Designing a minibinder for the Apteryx cytochrome c oxidase copper chaperone

The target is the cytochrome c oxidase copper chaperone from Apteryx.

Target sequence: MSTVAAASCDSQGAEEPRAEKKPLKPCCACPETKKARDACIIEKGEENCGHLIEAHKECMRALGFKI

Starting binder sequence: SAEMMKTPDWKRLMRLLEELFKRVGDEEALREVQAATSPDMYLFLLIIYLQEVDKNTDDPEIKRIIKESRELIRKFLKELNQ

Co-folded model of the target and the binder:
């Protein structure tokens, strides 16, 4: 039975470490590269952030997501 | 975040994505959008998906949909960072 207690992704990041080993949700995986990617897109637009998009994508692949 | 799902911008994004997935023929993605119960979960992955579709098409209608979707996604990312 899958967990549907879907508290949304932690959008604060006020907690220090990723205490759990592996997040269950794609939106919460690889929080450091995701944060960097999103900040770049907000500041400069996606067209200027390709390297950060690729870095997050590679991190997601390392966790087993088919991206 | 639940309030985000009720906004006109969110509904427009969902309509854009439904049209996109139909044109691309991605039935799994279409079903996910139609069943979306946690839209925050998909916003961050949509950037990757749209980039992949954008690289693989010359269809100007798909390009337009992607551009409009990216504008909405950027707006939502700004809201999530407040």

All structures and binding effects described here are computed predictions, not measurements.

What does Asp40Glu/Arg74Glu do to the starting design? Asp40, on the binder's fourth helix, only grazes target Cys27. Arg74, on the fifth, hydrogen-bonds to the backbone of target Ile41 and Ile42 and lies against those residues and Gly45. The pair is predicted to be very harmful, and the variant has no reliable placement on the target. Glutamate cannot donate the hydrogen bonds that arginine does, which makes position 74 the likelier cause, although this trial does not separate the mutations.

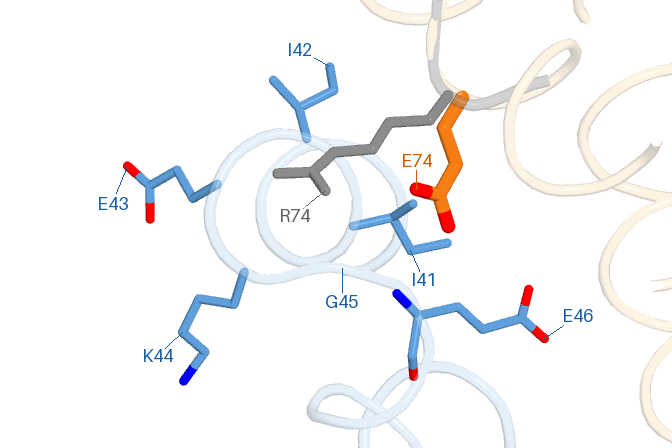
Arg74Glu laid onto the earlier pose, with the old side chain in gray, the new one in orange and target residues Ile41 through Glu46 in blue. Throughout, dashed lines are the polar contacts of just the one model drawn; the text follows the consensus of the predictions, so the two can differ.

What happens with Phe44Leu, which replaces a fourth-helix ring that lightly brushes target Cys27 and Arg37? The mutation is predicted to be harmless, but it brings no gain and is not kept. The leucine settles against target Pro26 and His56, suggesting that another sizeable hydrophobic side chain can find comparable contacts here.

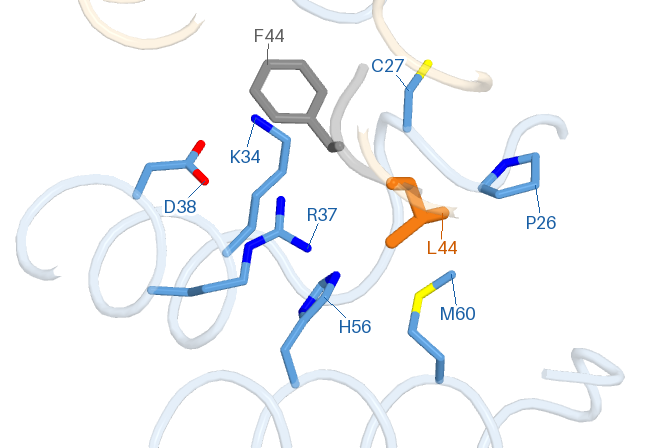
Phe44Leu among target residues including Pro26, Cys27, Arg37 and His56.

How does the design respond to Asp40Leu, which puts a hydrocarbon in place of the acid grazing target Cys27? The modelled interface deteriorates, and no dependable bound arrangement emerges. So faint a contact hardly explains the loss, though the position may prefer a charged or polar side chain.

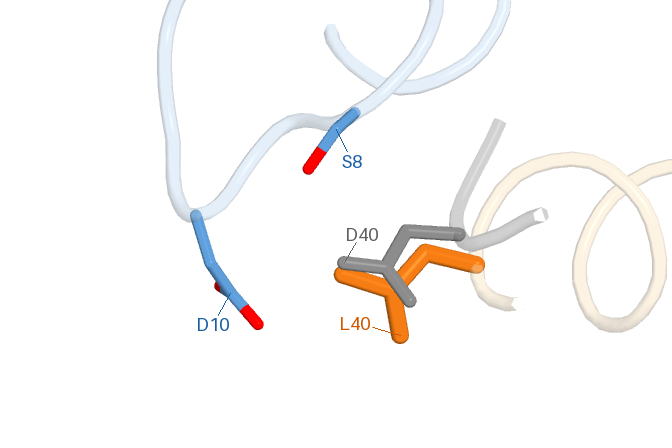
Asp40Leu with target Ser8 and Asp10.

What about Ile47Asn/Arg74Val? Binder Ile47, on the fourth helix, rests against target Arg37, Ile41 and Ile53, while Arg74 bonds to the backbone of target Ile41 and Ile42. The modelled interface deteriorates sharply, leaving the binder's position uncertain. Either mutation could be responsible: asparagine brings a polar amide to a largely hydrophobic patch, and valine has neither the reach nor the hydrogen-bond donors of arginine.

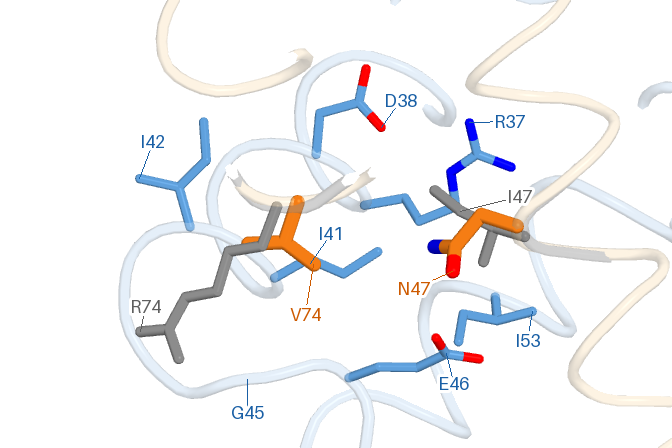
Ile47Asn/Arg74Val laid onto the earlier pose, near target Arg37, Ile41, Ile42 and Ile53.

How does Ile48Tyr/Asn81Ile fare? Ile48 on the binder's fourth helix contacts target Lys57 and Ile67, and Asn81 on the fifth touches target Ile42. Together the mutations are predicted to be harmful, with no convincing complex to inspect. Tyrosine may be too bulky for its site, or position 81 may prefer a polar side chain, but the effects cannot be told apart.

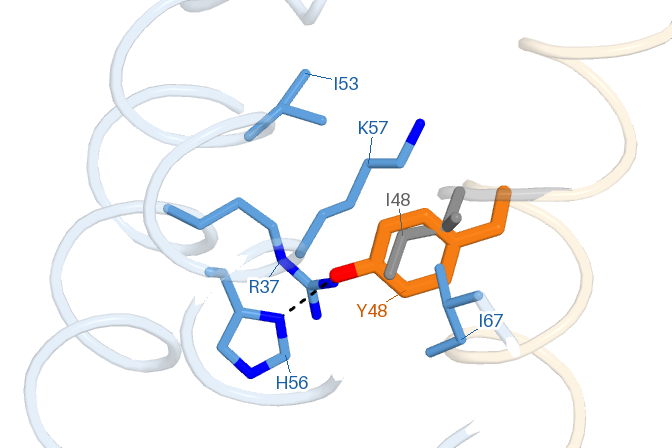
Ile48Tyr with target Arg37, Ile53, His56, Lys57 and Ile67.

Does the charge reversal Glu71Lys matter? Glu71 sits on the binder's fifth helix and has no lasting contact with the target. The swap is predicted to be harmless and is not carried forward. Lysine does not engage the target either, which probably explains why both charges are tolerated.

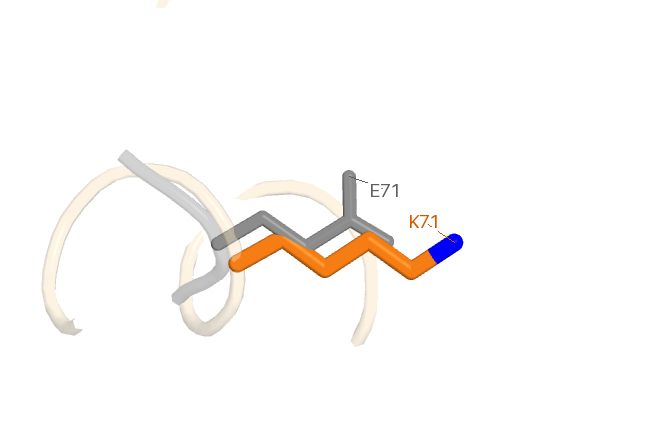
Glu71Lys, with no target residue near enough to draw.

What comes of Glu52Thr/Arg74Ile? Glu52, on the binder's fourth helix, forms a salt bridge with target Lys57, and Arg74 holds the target backbone at Ile41 and Ile42. This combination is predicted to be strongly harmful, and the binder finds no clear docking position. Threonine cannot form the salt bridge, and isoleucine offers hydrophobic surface without side-chain hydrogen bonds. The loss of either polar interaction could contribute.

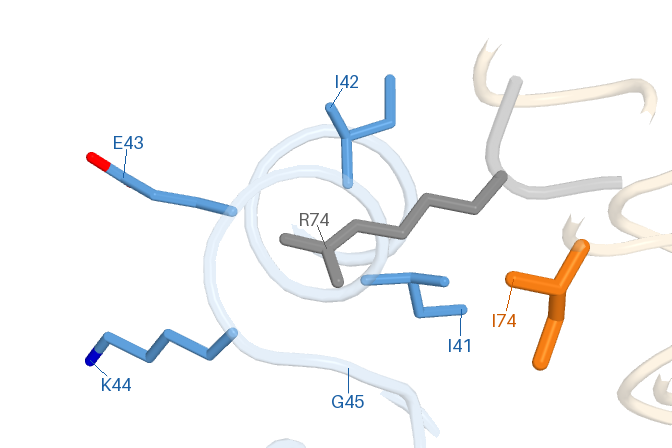
Arg74Ile beside target residues Ile41 through Gly45.

And what of Ile48Asp/Arg74Tyr? It replaces the isoleucine lying against target Lys57 and Ile67, along with the arginine at target Ile41, Ile42 and Gly45. The modelled interface deteriorates severely, with no trustworthy pose. Aspartate gives up hydrophobic surface, and a tyrosine hydroxyl is probably a poor substitute for arginine's flexible, charged end. Every variant lacking Arg74 has fared much worse, which points to that residue, though each also carries another mutation.

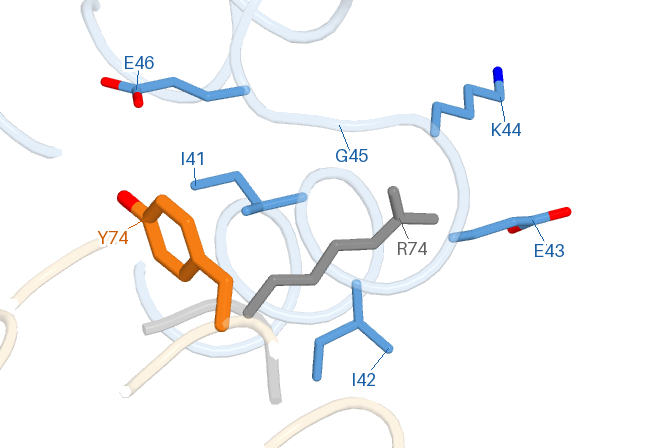
Arg74Tyr beside target residues Ile41 through Glu46.

What is the effect of Ile47Val, which trims a single carbon from the side chain touching target Arg37, Ile41 and Ile53? It is predicted to be harmful, and the bound arrangement becomes uncertain. Valine keeps the hydrophobic, branched character of isoleucine, so the likely problem is reach: a shorter side chain may not span the gap to this patch.

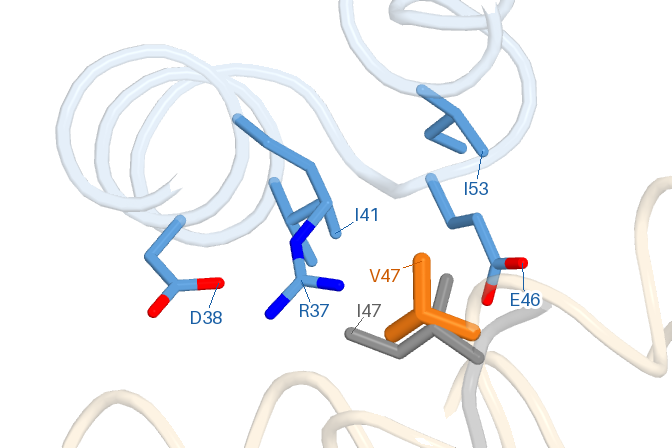
Ile47Val with target Arg37, Asp38, Ile41, Glu46 and Ile53.

What follows from Ile65Lys/Glu71Lys, at fifth-helix positions that make no persistent contact with the target? The pair is predicted to be harmless, and the starting sequence remains the best design so far. Neither lysine takes hold of the target. The binder does shift, and its Leu77 loses touch with target Asp38, apparently at little cost.

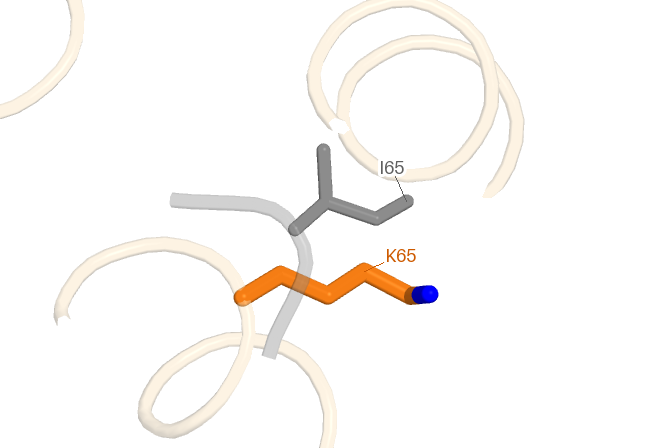
Ile65Lys, with no target residue within drawing distance.

How does Leu45Arg play out? Leu45, on the binder's fourth helix, makes only glancing contact with Ile67, the target's last residue. The modelled interface improves greatly, and this variant becomes the best design so far. Arg45 hydrogen-bonds to the backbone of target Lys66, a job that suits its length and its donor groups. Elsewhere, binder Met41 meets target Met60, and binder Asp40 gains a salt bridge with target Lys34 while also approaching the like-charged Asp38. In exchange, binder Ile47 loses target Arg37 and Ile41, and binder Ile48 loses target Ile67. The new interactions seem to outweigh the lost packing.

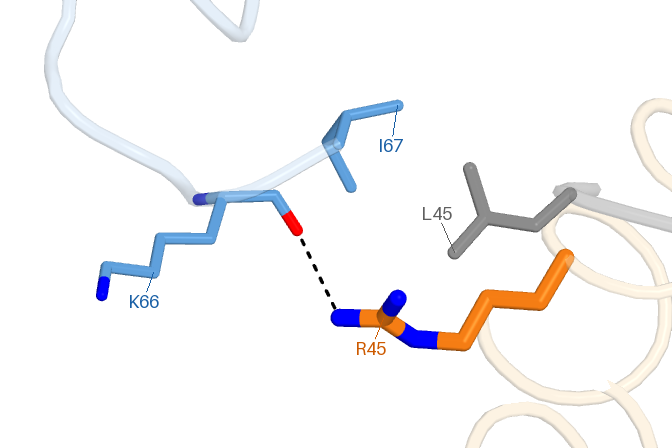
Leu45Arg with target Lys66 and Ile67, the old binder laid onto the new pose.

With Arg45 in place, what does Phe44Val/Ile48Leu do? Binder Phe44 now lies against target Arg37, His56, Lys57 and Ile67, and Ile48 touches target Lys57. The mutations are predicted to be very harmful, and no well-defined complex results. Valine may be too small to fill the space left by the ring, or leucine may have an unsuitable shape for position 48. The earlier tolerance of Phe44Leu does not settle this, since it involves a larger replacement in a design without Arg45.

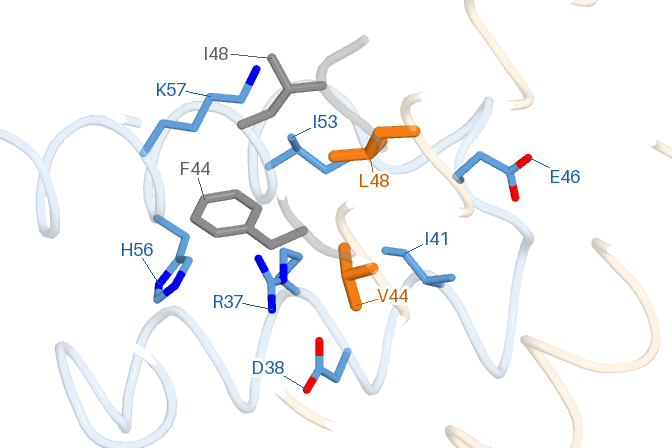
Phe44Val/Ile48Leu among target residues including Arg37, Ile53, His56 and Lys57.

What does Ile47Met bring? In the best design so far, Ile47 touches target Glu46 and Ile53. The mutation is predicted to be very helpful and is carried forward with Arg45. Methionine keeps those contacts and also reaches target Arg37 and Ile41. Binder Leu77 gains contact with target Asp38, and binder Asp40 is no longer close to that acid. A long, flexible hydrophobic side chain appears to cover this patch better, which agrees with the penalty for shortening it to valine.

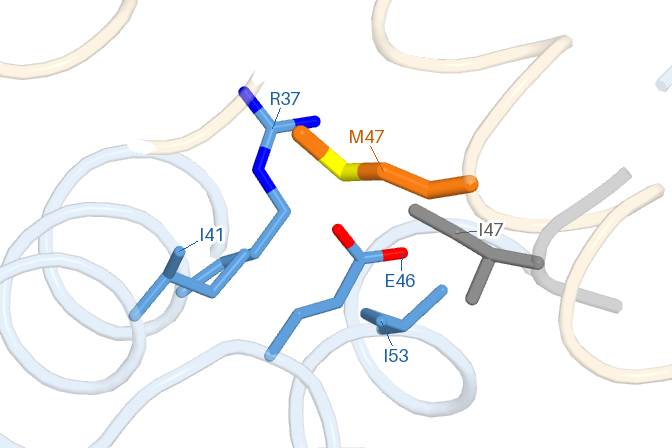
Ile47Met with target Arg37, Ile41, Glu46 and Ile53.

Does Ala36Glu/Tyr49His make a difference? Ala36 lies in a binder loop and Tyr49 on the fourth helix, and neither is in steady contact with the target. The modelled interface improves, so both mutations join the best design so far. The new residues also make no lasting target contact, although binder Met41 now touches target Cys27. An indirect effect on how the helix sits is possible, but the contacts do not clearly explain the gain, and neither mutation can be credited alone.

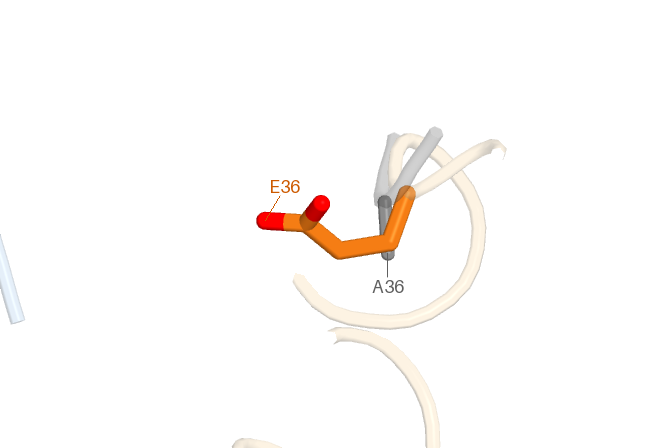
Ala36Glu, with no target residue close enough to appear.

What happens with Leu77Pro, at a fifth-helix position resting against target Asp38, Ile41 and Ile42? The modelled interface deteriorates badly, and the binder can no longer be placed with confidence. Proline lacks the backbone amide hydrogen that a helix relies on, so it probably distorts the segment carrying Arg74 as well as removing leucine's hydrophobic surface.

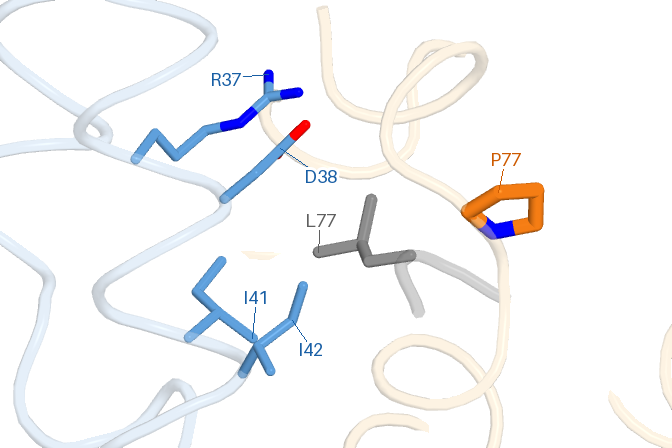
Leu77Pro laid onto the earlier pose, with target Arg37, Asp38, Ile41 and Ile42.

How about Arg12Lys, which exchanges one positive residue for another on the binder's second helix, at a site with no regular target contact? It is predicted to be highly harmful, and no reliable pose is found. The interface contacts do not explain this. Arg12 might support the binder's own fold, but that is conjecture.

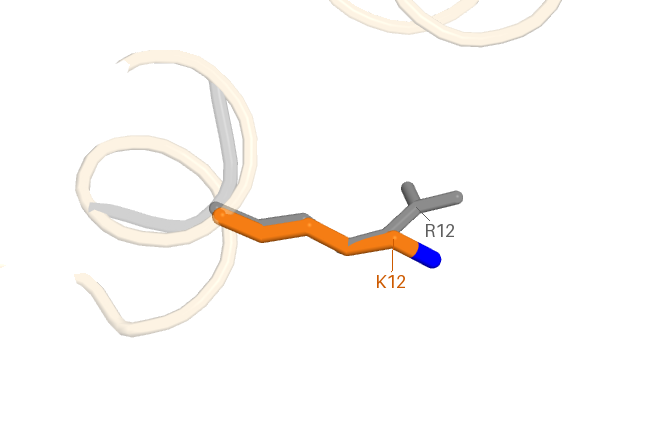
Arg12Lys laid onto the earlier pose, with no target residue near enough to show.

What does Arg70Tyr do to a fifth-helix residue that both leans on target Glu46 and forms a salt bridge with it? The mutation is predicted to be harmful, and arginine stays. Tyrosine still lies against target Glu46, but the salt bridge is gone, suggesting that the charge pairing contributes something that contact alone cannot.

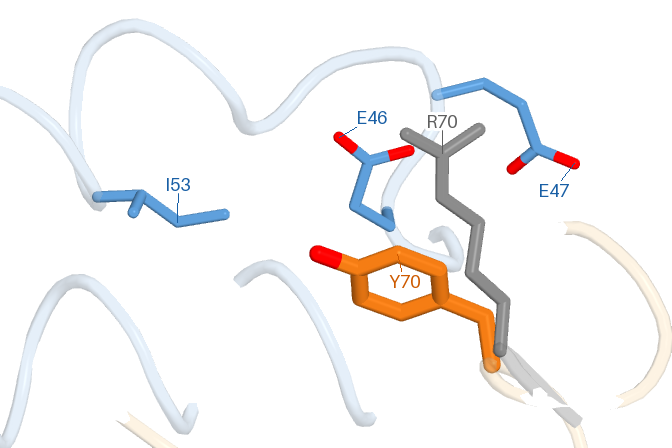
Arg70Tyr with target Glu46, Glu47 and Ile53.

The best design overall carries Ala36Glu/Leu45Arg/Ile47Met/Tyr49His. Its interface is modelled with confidence and is predicted to be far better than that of the start.

Final binder sequence: SAEMMKTPDWKRLMRLLEELFKRVGDEEALREVQAETSPDMYLFRLMIHLQEVDKNTDDPEIKRIIKESRELIRKFLKELNQ

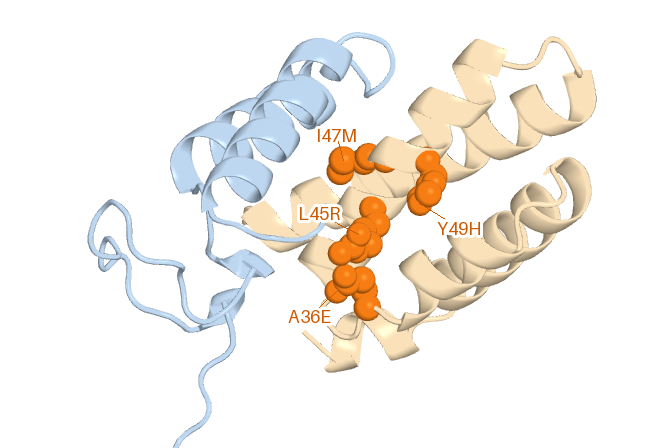
The whole final complex, with the target in pale blue, the binder in pale orange and the side chains that differ from the start as orange spheres.

For this target, the predictions favor a pair of binder helices that combine hydrophobic packing with long side chains bonded to the target's backbone. On the fourth helix, the clearest evidence supports arginine at 45, reaching the backbone of target Lys66, and methionine at 47, spanning target Arg37, Ile41, Glu46 and Ile53. Around them, the final model has a large hydrophobic residue at 44 against target His56, Lys57 and Ile67, and methionine at 41 against target Pro26, Cys27 and Met60. Binder Ile48 and Gln51 touch target Lys57 and Ile53 respectively, while an acid at 40 pairs with target Lys34.

On the fifth helix, the predictions favor a positive charge at 70 opposite target Glu46 and a helix-friendly hydrophobic residue at 77 against target Asp38, Ile41 and Ile42. They also appear to favor arginine at 74, which in the final model bonds to the backbone of target Ile41, Ile42 and Glu43. Binder Lys78 and Asn81 add packing around target Ile42, and Asn81 hydrogen-bonds to target Asp38.

The predictions argue against shortening position 47, placing leucine at 40, removing the charge at 70 or putting proline at 77. Paired mutations also counsel caution about replacing Arg74 or Ile48, or shrinking Phe44 to valine. Positions away from the target need individual attention: lysine is tolerated at 65 and 71, and Glu36 with His49 is predicted to be helpful, yet even the conservative Arg12Lys is predicted to be very harmful.